Q: The target is a CoA-binding domain-containing protein from Pseudomonadota: MGKGNAEMVIGLRRDPGFGPVVMVGMGGILIEVQKDVVFHRAPVSESEAARMLDQLKSKQILNGVRGAPPVDRAALCRMIAAVSRFGAASGDWLQELDLNPVLAGPDGAIAVDCLLISDS

The starting binder is this nanobody: QVQLVESGGGLVQAGGSLRLSCVVSGSISRIGGMGWYRQAPGKQRELVAAIYGDSPTLYVDSVKGRFTISKDNAKKTVYLQMNSLKPEDTADYFCNLGRRRYSRENVWGQGTQVTVSS

Predicted starting complex, target first:
């Protein structure tokens, strides 16, 4: 098991007006209820991903809670940027992608599962 | 039904290369999205690479620049070319098929073991 992990969601959606949009959020099912999620037009740079993390309501979890060390923020930003490039390069067929959960800890970020949804 | 069969694993020295194959069979006309995952003993399964459609690929940091995912639609096969292998790449490797909207099917292969000795 990873130490100091923050459980997150990194996703991709297609918006009728904006096209591909990357999202990052805290916690599994609470992301939809708590709406602790940030969106940005894809693709994003790593610096733009960092600004997305700074907008999360629960961003302090990334600094470590209960004595846990901070997450590897750079690794997390690289994953967000990679997902956003994947989404921006995908055709209209890719409607949703979710990396959920993403376990972000001091040793990096891993995506445990990947949901890919298409219309065709 | 859809079936996934991985092959190509084995024992290799650090710095070496392996090519994994995932053959998709059954009632499917085209591969949409696919992911390669790995799981070392006692560790959480993790995504390694994903490919969708005809073009885009996604890699995790630990393998970027060393691994290449590709597919051959005619052969219904997805590949993972693994170069510059390291002992920490030792794991069982699995492929998983992307799913359609509202499907709860989660199709996994049996896996293929990769062991990288130092």
């Amino acid at each position: 098991m990873g130490k100091g992990n923050a459980e997150m969601v990194i996703g991709l959606r297609r918006d009728p007006g904006f096209g591909p949009v990357v999202m990052v959020g805290m916690g599994g099912i609470l992301i939809e209820v708590q709406k602790d999620v940030v969106f940005h037009r894809a693709p994003v740079s790593e610096s733009e991903a960092a600004r997305m993390l700074d907008q999360l309501k629960s961003k302090q979890i990334l600094n470590g809670v209960r004595g846990a060390p901070p997450v590897d923020r750079a690794a997390l930003c690289r994953m967000i940027a990679a997902v956003s490039r994947f989404g921006a390069a995908s055709g209209d067929w890719l409607q949703e992608l979710d990396l959920n959960p993403v376990l972000a800890g001091p040793d990096g970020a891993i995506a445990v599962d990947c949901l890919l949804i298409s219309d065709s | 039904q859809v079936q996934l069969v991985e092959s190509g694993g084995g024992l290799v020295q650090a710095g070496g290369s392996l090519r994994l194959s995932c053959v998709v069979s059954g009632s499917i006309s085209r591969i949409g999205g696919m992911g390669w995952y790995r799981q070392a003993p006692g560790k959480q399964r993790e995504l390694v690479a994903a490919i969708y459609g005809d073009s885009p690929t996604l890699y995790v940091d630990s393998v970027k620049g060393r691994f290449t995912i590709s597919k051959d639609n005619a052969k219904k096969t997805v590949y993972l070319q693994m170069n510059s292998l390291k002992p920490e790449d030792t794991a069982d490797y699995f492929c998983n098929l992307g799913r359609r909207r509202y499907s709860r099917e989660n199709v996994w292969g049996q896996g293929t073991q990769v062991t990288v000795s130092s």

A: All structures and changes in binding here are predicted, not measured.

Q: Tell me whether Asp54→Asn/Gly98→Leu affects how the binder binds the target.

A: It seems to: predicted binding improves greatly, making this the running best. In CDR3, Gly98 only grazes target Leu116, whereas leucine packs against both Cys114 and Leu116, plausibly filling a hydrophobic gap. Position 54 in CDR2 makes no steady contact either way, though its contribution can't be separated.

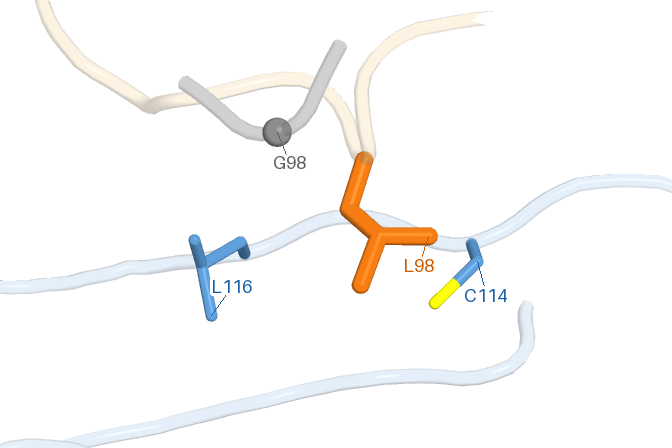
Gly98→Leu beside target Cys114 and Leu116, with the old side chain gray, the new one orange and target residues blue. Throughout, dashed lines are the polar contacts of just the one model drawn; a bond that most other predictions lack is treated as absent in the text.

Q: If Thr57→Tyr/Arg99→Leu were the only difference from the running best, would binding remain the same?

A: No, it is predicted to fall sharply, with no reliable pose. Binder Arg99 forms a salt bridge with target Asp113 and backbone hydrogen bonds with Cys114 and Leu116. Leucine cannot keep that bridge, and tyrosine may be too bulky where Thr57 brushes target Phe86.

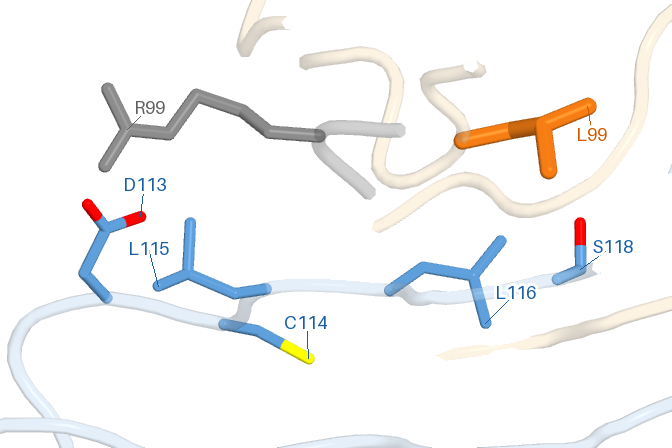
Arg99→Leu laid onto the earlier pose, near target Asp113 to Leu116.

Q: What's the likely effect of Tyr52→Asn/Leu58→Ala?

A: Likely a loss in binding. In CDR2, Tyr52 rests on target Trp93 and Leu116, and Leu58 on the target's helical Ala82, Val83 and Phe86. The smaller replacements give up this hydrophobic packing. The binder sits differently, with Asn52 reaching target Asn100 and Pro101, and Ala58 lacking a steady partner.

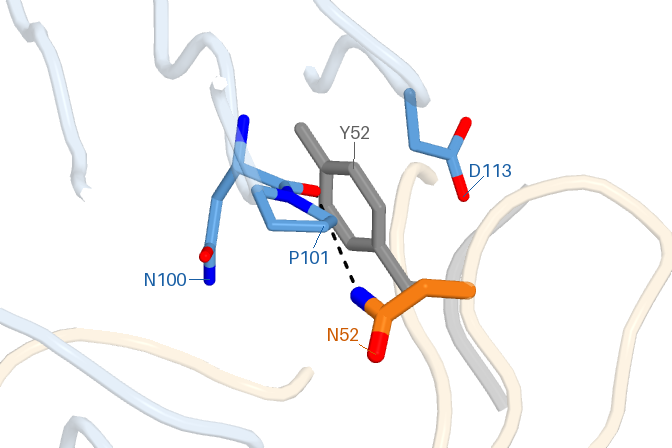
Tyr52→Asn near target Asn100 and Pro101, with the old binder laid onto the new pose.

Q: Is Tyr52→Gly/Leu58→Thr expected to increase affinity for the target?

A: No; a large decrease is expected, and no dependable pose emerges. Glycine removes the ring lying against target Trp93, while threonine is shorter and more polar than leucine, probably a poor match for the target's hydrophobic helix face.

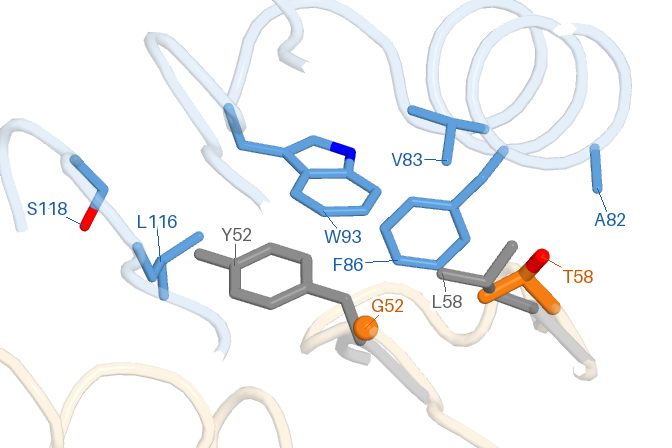
Tyr52→Gly/Leu58→Thr laid onto the earlier pose, near target Ala82, Val83, Phe86 and Trp93.

Q: Is the Pro56→Arg/Leu58→Trp design worse at binding than the running best?

A: Yes, far worse in the prediction. Binder Pro56 and Leu58 both lie against target Phe86, where larger side chains may not fit. The binder shifts, pairing Arg56 with target Glu7 and Trp58 with target Ile29.

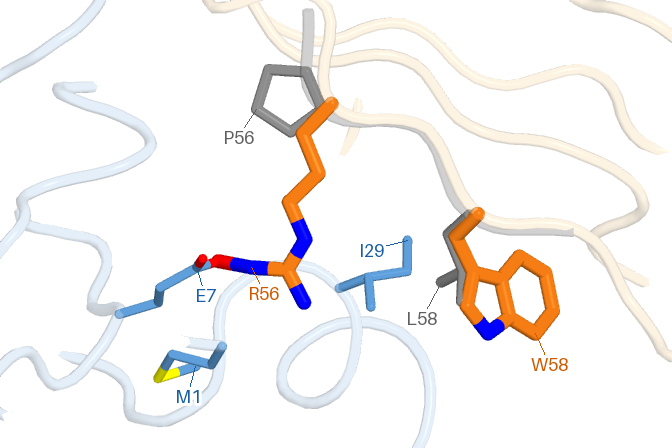
Pro56→Arg/Leu58→Trp near target Glu7 and Ile29, with the old binder laid onto the new pose.

Q: Tell me whether Thr57→Glu/Arg101→Tyr affects binding.

A: It seems to: computed binding weakens greatly. Binder Arg101 lies along target Ile117, and tyrosine replaces its flexible, charged chain with a ring. Glutamate may also bring an unwelcome charge near target Phe86. Without a trustworthy pose, either explanation is tentative.

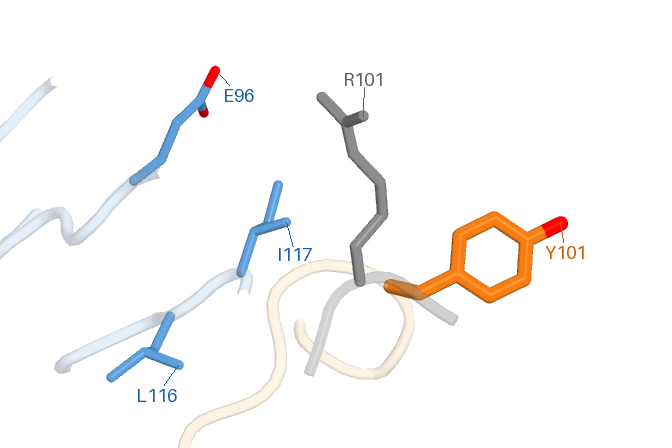
Arg101→Tyr with target Glu96, Leu116 and Ile117.

Q: If Tyr52→Ser/Tyr102→Gly were the only difference, would binding remain the same?

A: No, it is predicted to increase, and this becomes the running best. Ser52 sits against target Phe86 and Trp93. Binder Asn54 now packs against target Ser90 and Trp93 and hydrogen-bonds to the Ser90 backbone, so the smaller serine may let CDR2 settle closer. Binder position 102 has no stable contact before or after, but could still contribute.

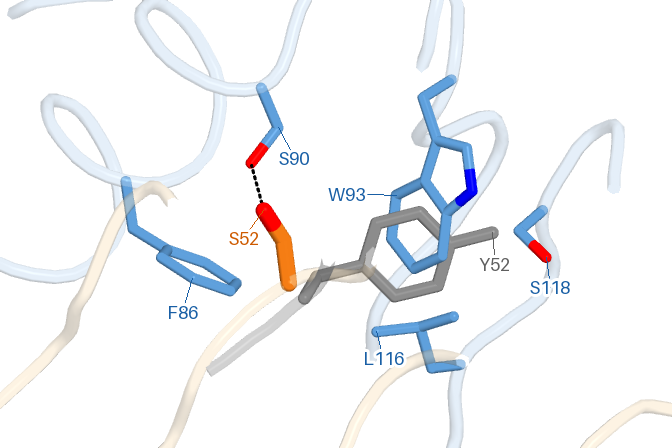
Tyr52→Ser with target Phe86, Ser90 and Trp93.

Q: What's the likely effect of Ser52→Gly/Tyr59→Phe/Leu98→His/Arg100→Gln?

A: Likely a loss in binding. Gly52 only skims target Phe86 and Trp93, and the light contacts of binder positions 59 and 100 dwindle. His98 still meets target Cys114 and Leu116 but is more polar than leucine. Salt bridges to target Asp113 and Glu96 also disappear, leaving several possible causes.

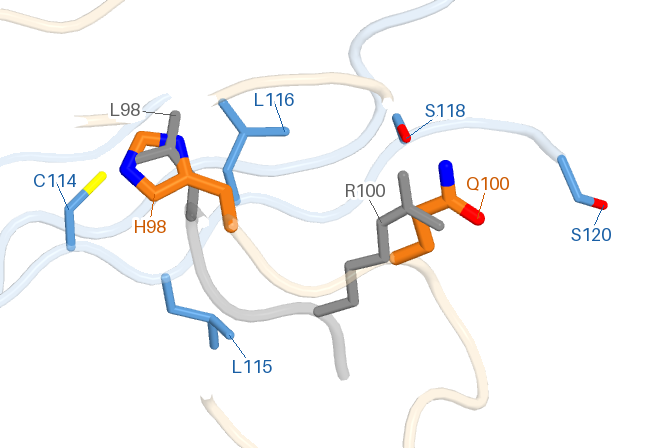
Leu98→His/Arg100→Gln with target Cys114, Leu115, Leu116 and Ser118.

Q: Is Thr57→Ala/Leu98→Gly expected to increase affinity?

A: No; a decrease is expected. Ala57 brushes target Phe86 much as threonine does, but Gly98 gives up leucine's packing against target Cys114 and Leu116, the likelier cause. Binder Asn54 and Pro56 lose some packing too.

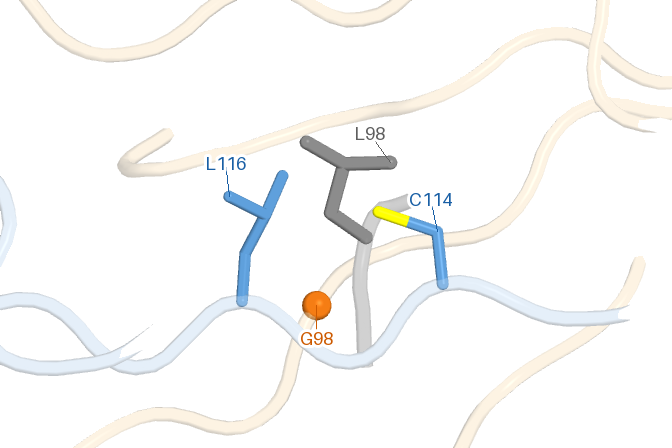
Leu98→Gly with target Cys114 and Leu116.

Q: Is the Leu58→Tyr/Arg101→Phe design worse at binding than the running best?

A: Yes, predicted binding is much weaker. Leu58's fit on the target helix and Arg101's salt bridge with target Glu96 both go. In a different pose, Tyr58 meets target Leu30 and Phe101 a patch including target Met23 and Phe39, apparently without compensating.

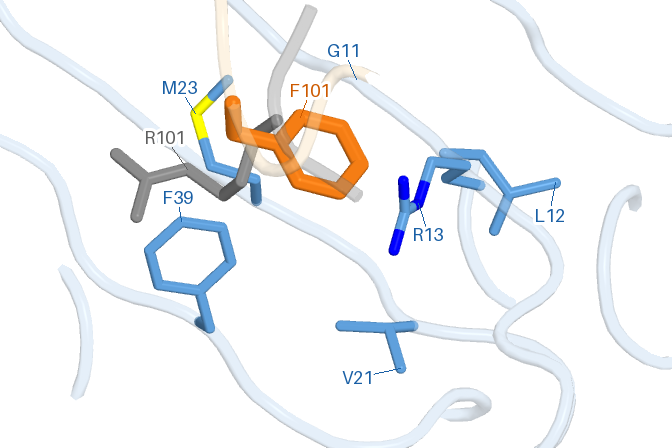
Arg101→Phe near target Leu12, Arg13, Met23 and Phe39, with the old binder laid onto the new pose.

Q: Tell me whether Leu58→Arg/Arg101→Ser affects binding.

A: It seems to: modelled binding drops steeply. Arginine's charge probably suits the target's hydrophobic helix face poorly, and serine cannot form the salt bridge to target Glu96. The binder relocates, with Arg58 pairing with target Glu7 and Ser101 finding no lasting contact.

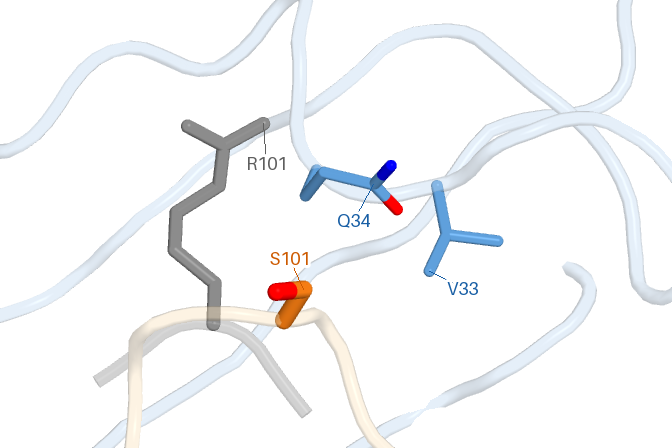
Arg101→Ser near target Val33 and Gln34, with the old binder laid onto the new pose.

Q: If Ser52→Lys/Gly53→Val were the only difference, would binding remain the same?

A: No, a large decrease is predicted. Lys52 contacts target Phe86 and Ser90 but loses serine's packing against Trp93, while Val53 has no steady partner. Binder Asn54 loses its hold on target Ser90 and Trp93, suggesting that the added bulk displaces the loop.

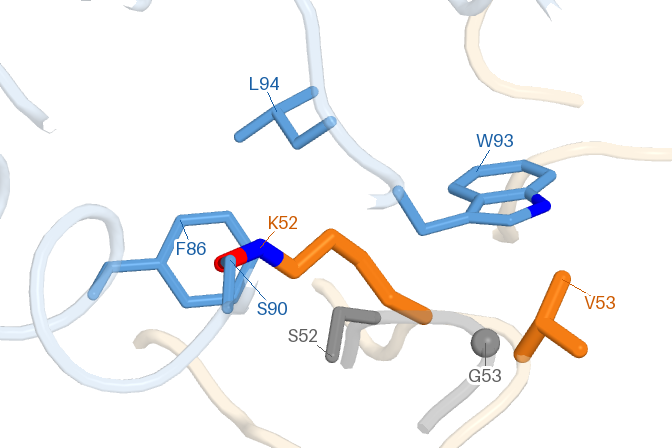
Ser52→Lys/Gly53→Val with target Phe86, Ser90 and Trp93.

Q: What's the likely effect of Gly32→Ile/Ala50→Glu/Ser52→Gly/Gly53→Asp?

A: Likely a severe loss in binding, with the pose left uncertain. The original residues are all small and lie by target Phe86 or Trp93. Acidic groups and extra bulk may be hard to accommodate beside those rings, but no substitution can be singled out.

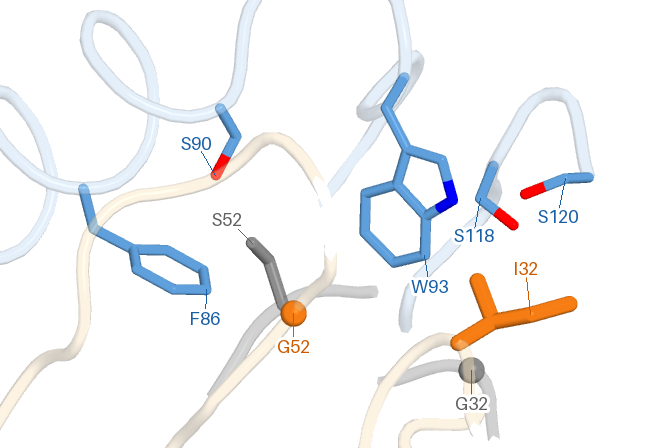
Gly32→Ile/Ser52→Gly laid onto the earlier pose, near target Phe86 and Trp93.

Q: Is Ser52→Tyr/Arg99→Lys/Arg100→Gln/Arg101→Trp expected to increase affinity?

A: No; a large decrease is expected, without a convincing pose. Tryptophan cannot reproduce Arg101's salt bridge to target Glu96, and lysine may not match Arg99's geometry at target Asp113. Restoring Tyr52 could also undo the closer fit of CDR2.

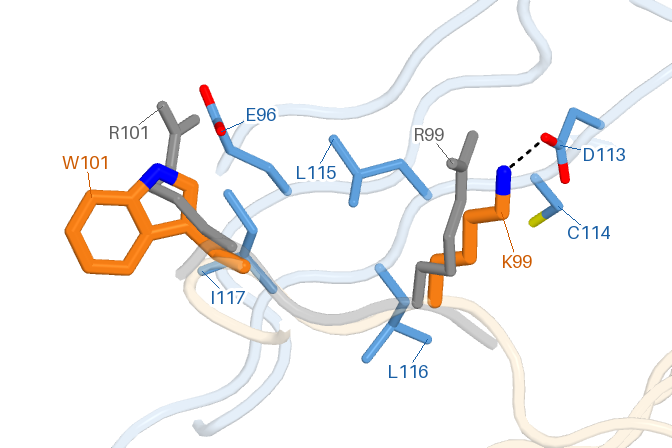
Arg99→Lys/Arg101→Trp with target Glu96 and Asp113 to Ile117.

Q: Is the Leu58→Ala/Asn106→Arg design worse at binding than the running best?

A: Yes, it is predicted to be far worse. Ala58 keeps target Phe86 but loses Ala82 and Val83. Unlike the unengaged asparagine, Arg106 forms a salt bridge with target Asp113, but the pose shifts and binder Arg99 loses its own, so one bridge merely replaces another.

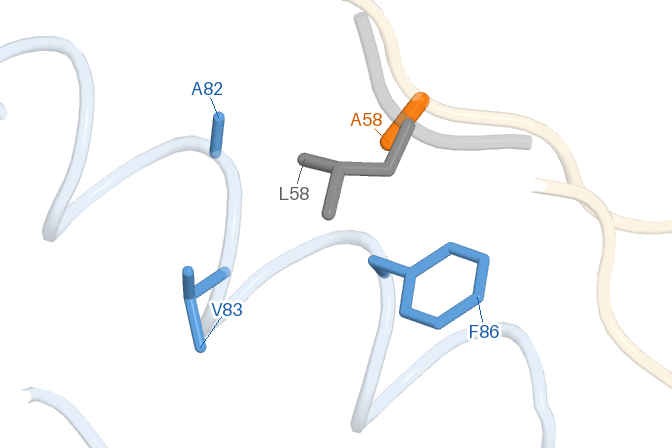
Leu58→Ala with target Ala82, Val83 and Phe86.

Q: Tell me whether Gly33→Ile/Met34→Ala/Pro56→Ala/Thr57→Ala affects binding.

A: It seems to: predicted binding improves, giving a new running best. In CDR1, Gly33 hardly reaches target Trp93, whereas isoleucine packs against Trp93 and Leu116. Ala56 keeps target Phe86 and Ala89, contacts at binder positions 34 and 57 are unchanged, and Asn54 gains a hydrogen bond to the target's Ala89 backbone. These gains may outweigh the loss of Arg99's salt bridge and of Leu98's packing against target Leu116.

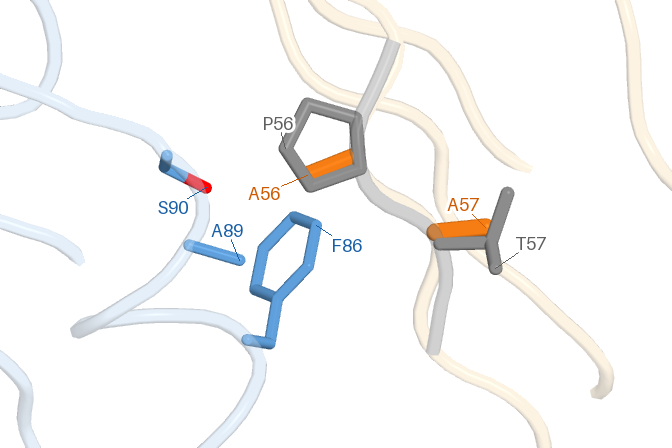
Pro56→Ala/Thr57→Ala with target Phe86, Ala89 and Ser90.

Q: If Leu58→His/Leu98→Gln were the only difference, would binding remain the same?

A: No, it is expected to decrease greatly, and no clear pose emerges. Leu58 covers target Ala82, Val83 and Phe86, and Leu98 lies against target Cys114. Polar replacements probably suit these nonpolar surfaces poorly.

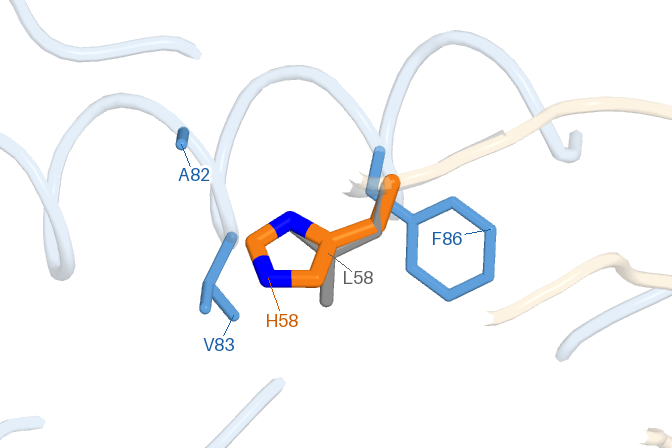
Leu58→His with target Ala82, Val83 and Phe86.

Q: What's the likely effect of Ile33→Ala/Ser52→Phe/Asn54→Asp/Leu98→Gly?

A: Likely a large loss in binding. Phe52 touches more of the target than serine does, but Ala33 loses target Trp93, Asp54 loses the hydrogen bonds to target Ala89 and Ser90, and Gly98 loses target Cys114. Broader contact from one ring apparently cannot make up for that.

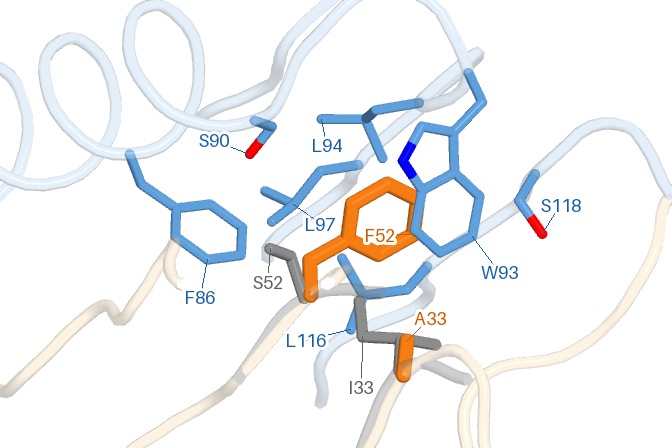
Ile33→Ala/Ser52→Phe with target Phe86, Ser90, Trp93 and Leu116.

Q: Which design is best overall?

A: The one combining Gly33→Ile/Met34→Ala/Tyr52→Ser/Asp54→Asn/Pro56→Ala/Thr57→Ala/Gly98→Leu/Tyr102→Gly. It has a confidently modelled interface and is predicted to bind far better than the start.

Its sequence is: QVQLVESGGGLVQAGGSLRLSCVVSGSISRIGIAGWYRQAPGKQRELVAAISGNSAALYVDSVKGRFTISKDNAKKTVYLQMNSLKPEDTADYFCNLLRRRGSRENVWGQGTQVTVSS

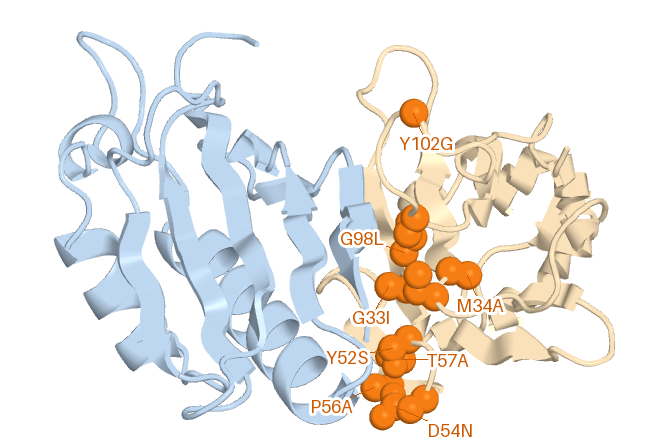
The final complex, with the target pale blue, the binder pale orange and side chains that differ from the start as orange spheres.

Q: What does this target want from a binder?

A: The predictions favor aliphatic side chains on its hydrophobic patches: Leu58 on target Ala82, Val83 and Phe86, Leu98 on target Cys114, and Ile33 on target Trp93 and Leu116. They also favor a compact CDR2, with small residues at 52, 53 and 56, and Asn54 hydrogen-bonding to the target backbone at Ala89 and Ser90. In the framework, Tyr37 and Leu47 hold the target's strand residues, while Arg45 and Asp61 pair with target Asp113 and Arg78, respectively.

The predictions disfavor replacing binder Leu58, putting glycine or polar residues at 98, and adding bulk or charge to CDR2 beside target Phe86 and Trp93. Designs replacing binder Arg99 or Arg101 also fare poorly, though neither is among the final design's main contacts. Because substitutions always come in groups, each single-position preference remains an inference.